Client: The target is the ascorbate-specific PTS system EIIA component from Oscillospiraceae.

Target sequence: MLRDLIKQERCVFHEGFERWEDALAAGVEPLVRCGAVDQAYGDKIVEAVRAYGPYIVICPDVCLPHASAKELVHQTAVSLMICRKSVAFSGDPAERARLFFSVAAVDEDAHLENLQAIMALVEREEVIAALCQAKTPEDLCELTERFGI

Starting binder: MRRRRRRVFEIEIDEELAELLFEKYGDKLLELFERIIKRARENGDYVTVEFEFDDDDDEADFVIYANSDTVARRFVFLIHYFVERAEEEEEQ

This is the structural model for those sequences.
């Protein structure tokens, strides 16, 4: 997965965001740029988080932004945004993220496969820590070799 | 000492939406829950999910018990993922 994201130029780096809504919009920008989703896809993700709370935070530092919006999705794709500073979704310190794996898919099975692949990737705390320290695509390439990801 | 079961999350949804969710996605939801439970046991963790229905206000609840928030959040994510899918189906 990570090698494909690097080759497709779907890894972006930011300092951080004061507002989680802005972080979500920035995180999907690579998917908008490549035509995988319409620009409004980010708005649907924000709506979902407002409706259900920050359920997209799946473990410390990691969230999986996504929305149910078939009309806005044109290709199956994943992007990774890495923030140097954690972004807060709430006052709860467990509801923060530095790694934003934005996910879109044109069918249910592809969607679930990508979600499960990301969950497996971030089960290793050493992988999360290394991803959070990456500052360039070259850093990410080194990580793919070191961890076999 | 034995550890008491720890309630970490509760997700409330409308009963009709819960019925649609289980009708359309129940088999897949259970398959994914079983995978997460198996993986949690391999790591020395536990997670269980209970489904509760309240006749008084037509609401249903998923109640998640786990020894870590991280394990529980995987369930929270998947429940909301499928709730969003069910809501989209309901709007059609």
């Amino acid at each position: 997965m990570l090698r494909d994201l690097i080759k497709q130029e779907r890894c972006v780096f930011h300092e951080g965001f004061e507002r989680w809504e802005d972080a979500l919009a920035a995180g999907v920008e690579p998917l908008v740029r490549c035509g995988a989703v319409d620009q409004a896809y980010g708005d649907k993700i924000v709506e979902a988080v407002r409706a259900y709370g920050p359920y997209i935070v799946i473990c410390p530092d990691v969230c999986l932004p996504h929305a149910s919006a078939k009309e806005l999705v044109h290709q199956t794709a994943v992007s990774l945004m890495i923030c140097r500073k954690s972004v807060a979704f709430s006052g709860d310190p467990a509801e923060r993220a530095r790694l934003f794996f934005s996910v879109a898919a044109v069918d249910e099975d592809a969607h679930l496969e990508n979600l499960q692949a990301i969950m497996a990737l971030v089960e290793r705390e050493e992988v999360i820590a290394a991803l959070c320290q990456a500052k360039t695509p070259e850093d990410l390439c080194e990580l793919t070799e070191r961890f076999g990801i | 000492m034995r550890r008491r079961r720890r309630r970490v999350f509760e997700i409330e949804i409308d009963e009709e939406l819960a019925e649609l969710l289980f009708e359309k996605y129940g088999d897949k939801l259970l398959e994914l829950f079983e995978r997460i439970i198996k993986r949690a046991r391999e790591n020395g963790d536990y997670v269980t999910v209970e489904f509760e229905f309240d006749d008084d206000d037509d609401e249903a609840d998923f109640v998640i018990y786990a020894n870590s928030d991280t394990v529980a959040r995987r369930f929270v994510f998947l429940i909301h993922y499928f709730v969003e899918r069910a809501e989209e189906e309901e709007e059609q």

Consultant: All structures and binding effects here are model predictions, not measurements.

Client: In what direction, if any, would R73N/F77L move binding?

Consultant: Sharply downward, by prediction. Binder R73 bridges to target E95, a charge pairing that neutral asparagine cannot keep. F77 fills a largely hydrophobic target pocket, where the smaller leucine loses I56, L64 and M119. The binder also shifts, and either substitution could be responsible.

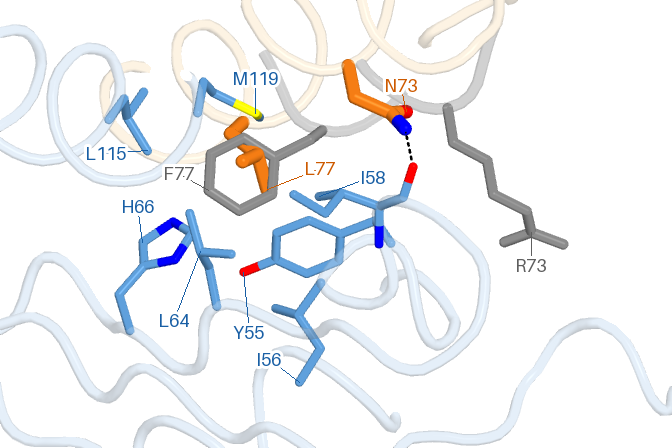
R73N/F77L near target Y55, I58 and H66, with old side chains gray, new ones orange and target residues blue. Dashes in these pictures mark polar contacts in a single prediction; the description keeps to bonds found in a majority of the models.

Client: Is R74F/F82T a stronger or weaker binder than the parent sequence?

Consultant: Much weaker, the model predicts. In the parent, R74 lies against target M119 and F82 against target L112. The mutant has no reliable placement on the target, so its contacts cannot explain the drop.

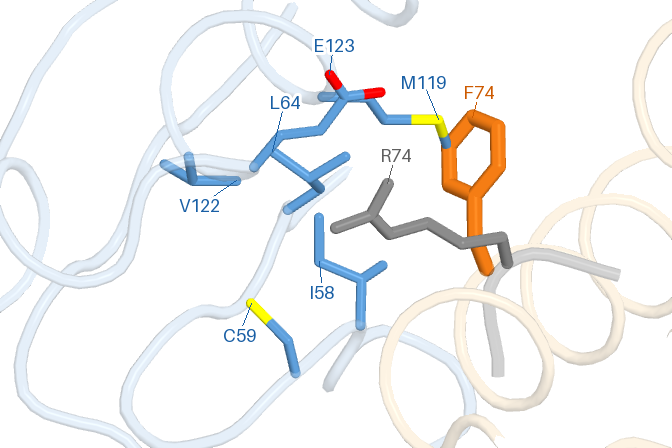
R74F overlaid on the parent's pose, near target M119, V122 and E123.

Client: Would F77M/R85Q make a stronger or weaker candidate?

Consultant: Weaker, the prediction suggests. Methionine stays in the pocket but loses target I56 and L115. Glutamine keeps R85's hydrogen bond to target S68, but not its bond to H111 or salt bridge with E108. Binder Y81 also loses its hydrogen bond to E108, so the cost may be shared.

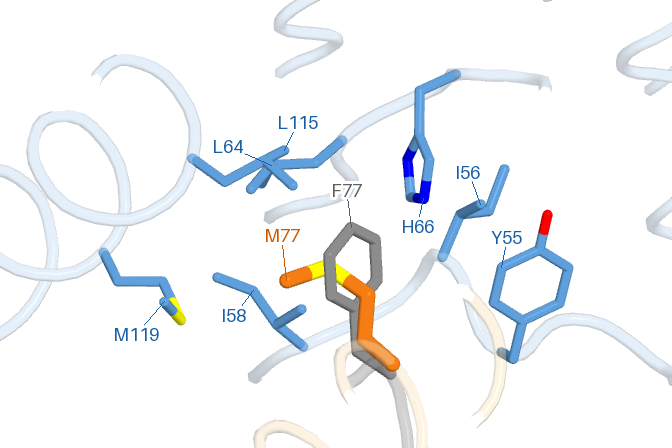
F77M among target I56, L64, L115 and M119.

Client: How would you rate H80Y/E88Y?

Consultant: Beneficial, by prediction, and it becomes the parent sequence. Y80 packs against target Y52 and Y55, as histidine did, with a larger ring. E88 sat near the like charge of target E71; tyrosine hydrogen-bonds to E71 and the K70 backbone while lying along S68 to K70. Better packing or less repulsion could explain the gain.

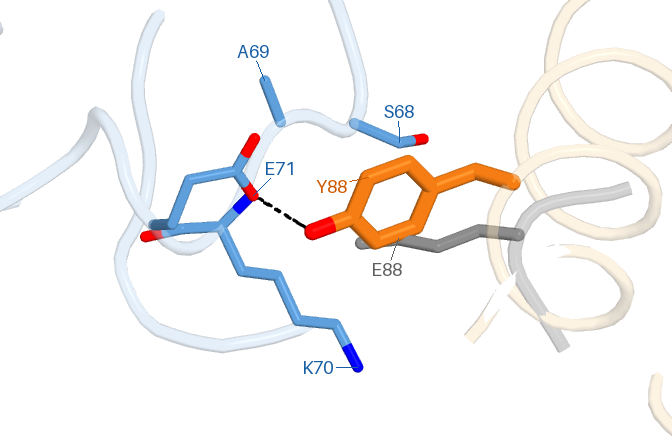
E88Y beside target S68, A69, K70 and E71.

Client: Which way would R74K/Y81F move binding?

Consultant: It is expected to stay put, so the parent stands. K74 leaves target M119 and only grazes I58. F81 loses target E108 but keeps H66, H111, L112 and L115, suggesting that the ring matters more than the hydroxyl.

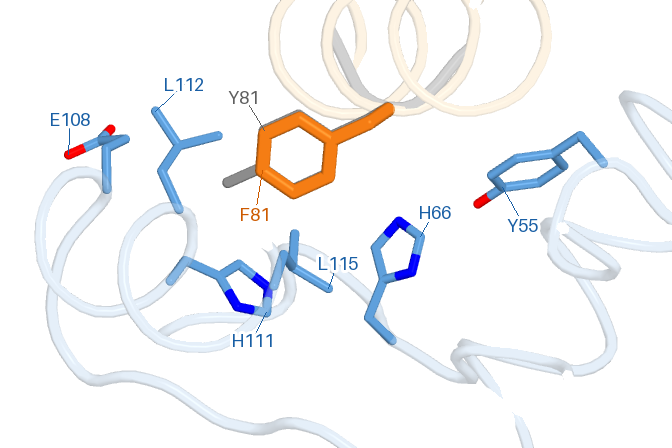
Y81F near target H66, E108, H111 and L115.

Client: Does F77R/E87L bind more strongly or weakly than the parent?

Consultant: Far more weakly, as modelled. Arginine abandons the pocket for a salt bridge with target E95, and the binder shifts, plausibly because burying a charge among hydrophobic residues is costly. Leucine also gives up E87's hydrogen bond to target Y52.

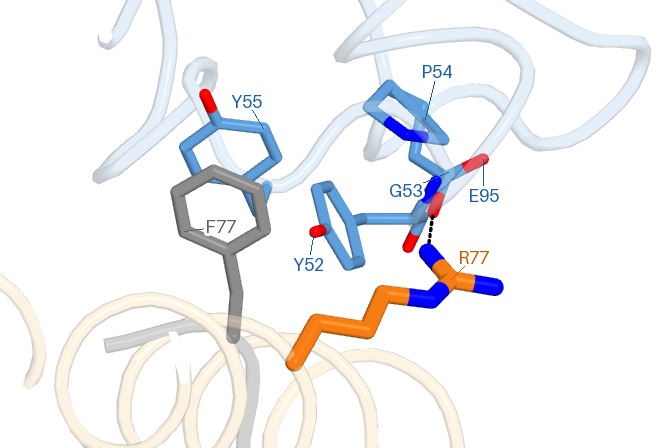
F77R near target Y55 and E95, with the old binder overlaid on the new pose.

Client: Is F77W/F82W a stronger or weaker candidate?

Consultant: Much weaker, the model indicates. W77 keeps most of the pocket and hydrogen-bonds to the target's L64 backbone, but W82 loses target L112, and binder Y81 loses L112 and L115. Two bulkier rings may disrupt the fit along this helix.

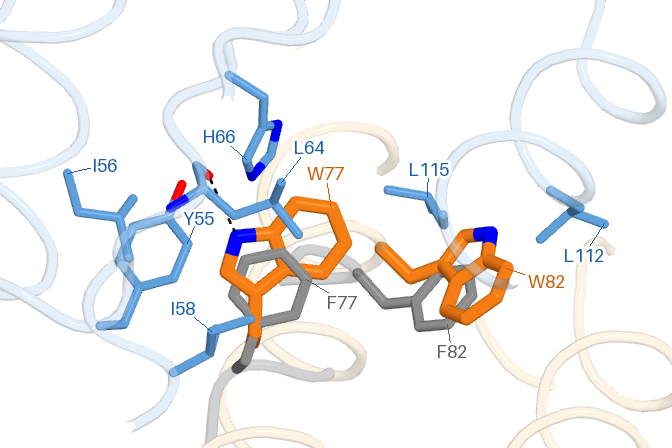
F77W/F82W near target L64, H66, L112 and L115.

Client: What is your rating of Y80M/Y81I?

Consultant: Harmful, according to the prediction. M80 still meets target Y52 and Y55, but I81 retains only H66 and L115, losing E108, H111 and L112. A short, branched side chain probably cannot span that site as a ring does, though methionine may contribute too.

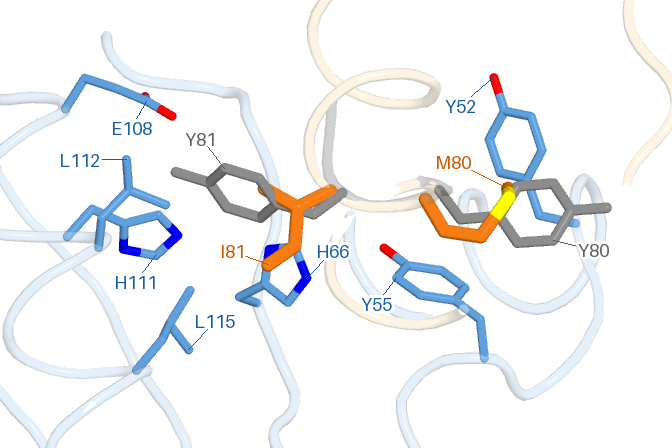
Y80M/Y81I near target Y52, Y55, H66 and L115.

Client: In what direction would F77L/Y88E take binding?

Consultant: Neither up nor down, by prediction, so the parent stays. L77 this time holds target I56, I58, L64, H66 and M119, while E88 trades the tyrosine's contacts for a hydrogen bond to target S68. Leucine can apparently serve here, which casts suspicion on R73N in the first mutant. Y88 also looks dispensable in this combination.

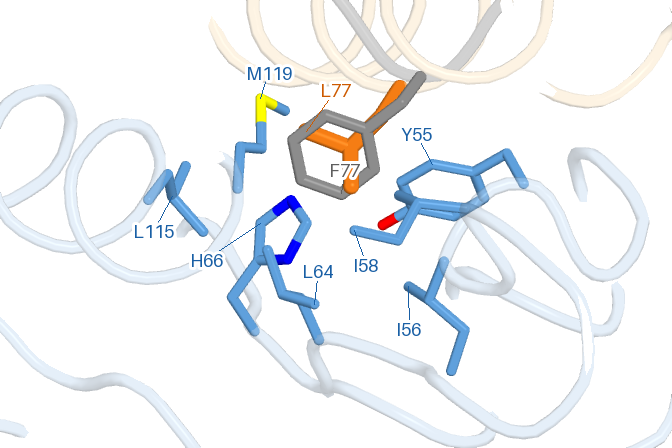
F77L among target I56, I58, L64 and M119.

Client: Is F82M/Y88F stronger or weaker than the parent?

Consultant: Predicted to be far weaker. M82 loses target L112, and F88, lacking a hydroxyl, keeps S68 and A69 but loses K70 and E71. Since Y88E was tolerated alongside F77L, losing F82 is the likelier cause.

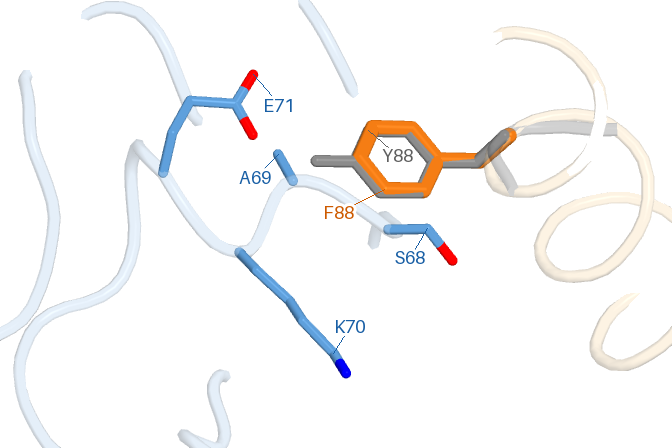
Y88F beside target S68, A69, K70 and E71.

Client: Would R35E/K38E be a stronger or weaker candidate?

Consultant: Neither; it is modelled as equivalent and is not kept. E35 only brushes target Q116, where arginine made a hydrogen bond, and position 38 has no lasting contact either way. These first-helix charges seem to matter little in this parent.

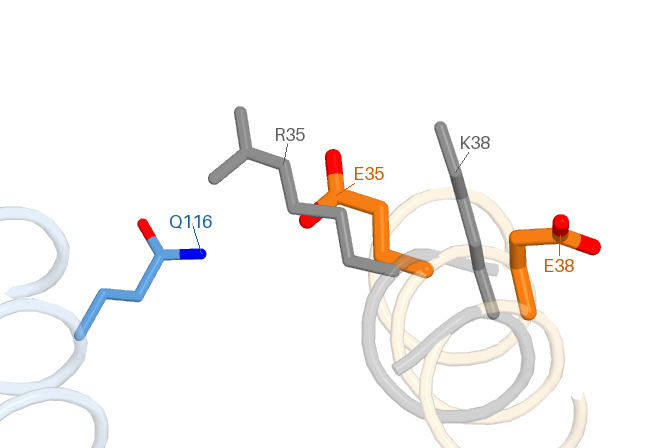
R35E/K38E with target Q116.

Client: Rate L32Q/E84L for me.

Consultant: Beneficial, the model predicts, and it is the new parent sequence. Q32 keeps leucine's packing on target L112 and adds a hydrogen bond to Q116. L84 packs against target A48, Y52 and Y55, a surface that plausibly prefers leucine to a charged glutamate, and bonds to S68 through its backbone. Binder K28 and R35 also gain salt bridges with target D109 and E113, respectively. Either substitution could account for the gain.

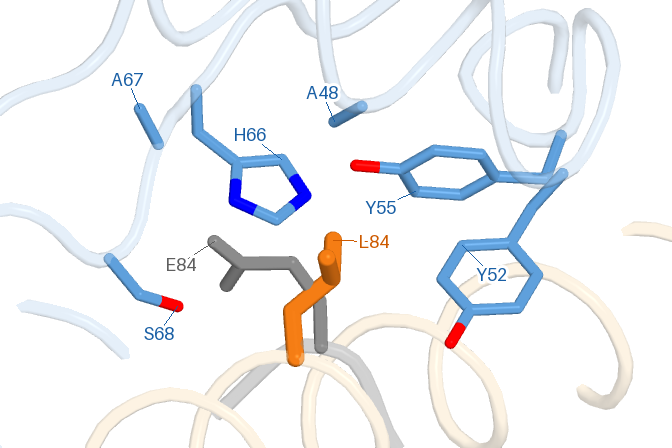
E84L near target A48, Y52, Y55 and S68.

Client: Where would F22L/I64V move binding?

Consultant: Nowhere much, by prediction, and the parent remains. Both positions, in the binder's first helix and third strand, lack steady target contact before and after, which may be why smaller side chains are tolerated.

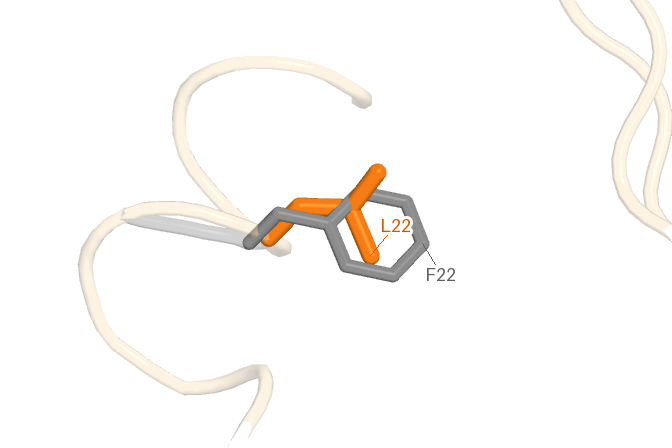
F22L, with no target residue close enough to show.

Client: Is D69E/R85M a stronger or weaker binder?

Consultant: About on par with the parent, as computed, so it is not adopted. E69 approaches the like charge of target D92, where aspartate made no steady contact. M85 rests on target S68 and gives up the E108 salt bridge, which therefore seems optional.

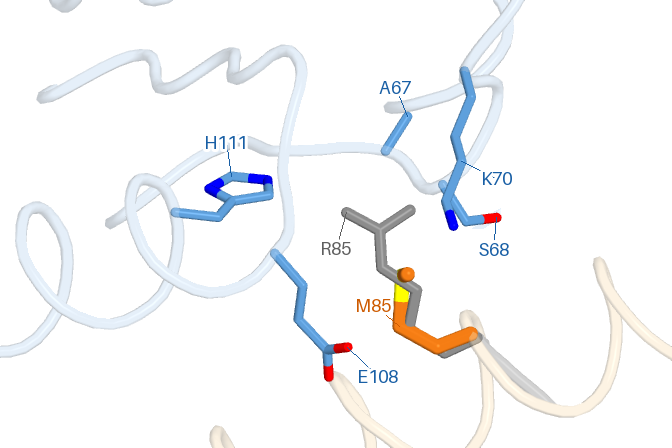
R85M near target S68, E108 and H111.

Client: As a candidate, is R35E/R73L stronger or weaker?

Consultant: Much weaker, the prediction says. L73 still touches target I58 but cannot pair with E95, and E35 loses target E113 and Q116. R35E was tolerated earlier, so R73L is the main suspect, although R35 had no E113 bridge to lose then.

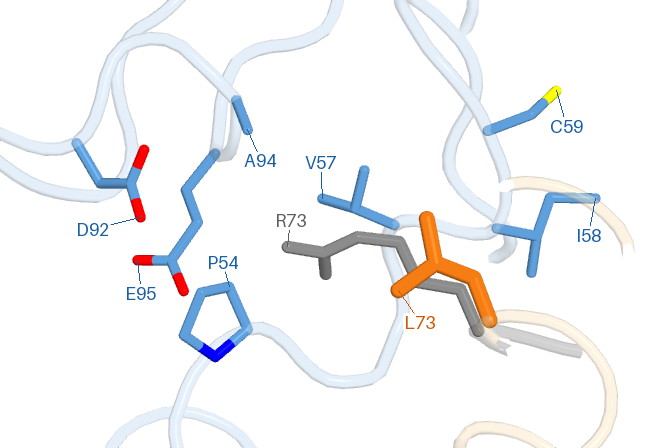
R73L near target I58, C59 and E95.

Client: How does Y81H/R85K rate?

Consultant: Neutral in the model, leaving the parent in place. H81 loses target L112 and L115 but packs on H66 and H111 and hydrogen-bonds to H66 and E108, so polar bonds may offset the smaller ring. K85 preserves arginine's salt bridge with E108.

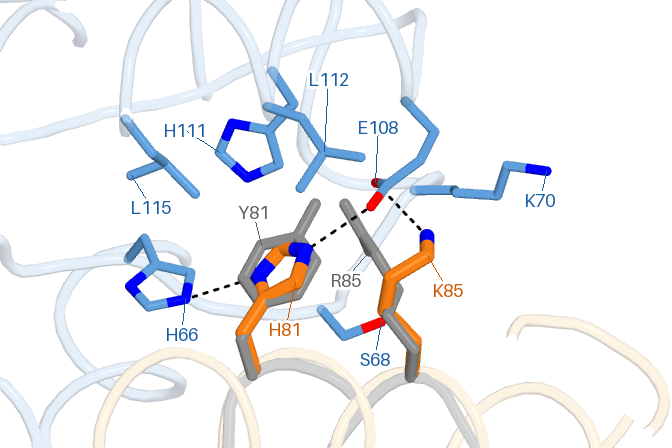
Y81H/R85K near target H66, E108 and H111.

Client: Which design is best overall?

Consultant: The one carrying L32Q/H80Y/E84L/E88Y, predicted to bind far better than the starting binder, with a confidently modelled interface.

Final binder: MRRRRRRVFEIEIDEELAELLFEKYGDKLLEQFERIIKRARENGDYVTVEFEFDDDDDEADFVIYANSDTVARRFVFLIYYFVLRAEYEEEQ

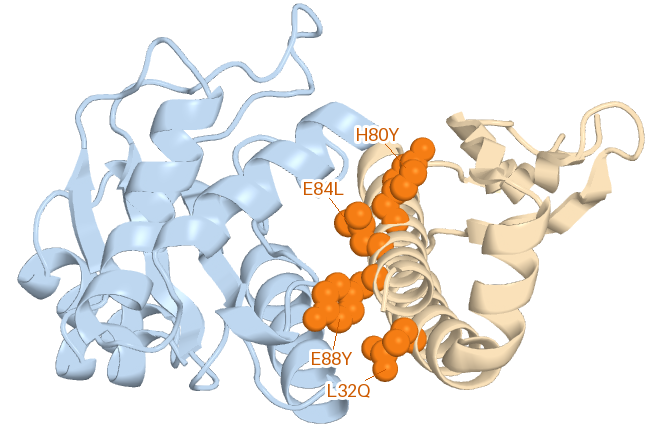
The final complex, with the target pale blue, the binder pale orange and the substituted side chains as orange spheres.

Client: What does this target want from a binder?

Consultant: The predictions favor a hydrophobic helix face with polar partners around it, though the paired substitutions make individual roles inferences. On the binder's second helix, F77 fills the pocket of target Y55, I56, I58, L64, H66, L115 and M119; leucine can suffice there. Position 81 suits an aromatic ring against target H66 and H111. F82 on target L112 and R73 paired with target E95 look worth keeping, since every mutant replacing either falls sharply.

The best design also sets Y80 and L84 against target Y52 and Y55, Y88 along target S68 to E71, and Q32 within hydrogen-bonding reach of target Q116. Positions 22, 38, 64, 69 and 85 appear more forgiving. The predictions argue against a charge at 77, paired tryptophans at 77 and 82, a short branched residue at 81, and removing the positive charge at 73.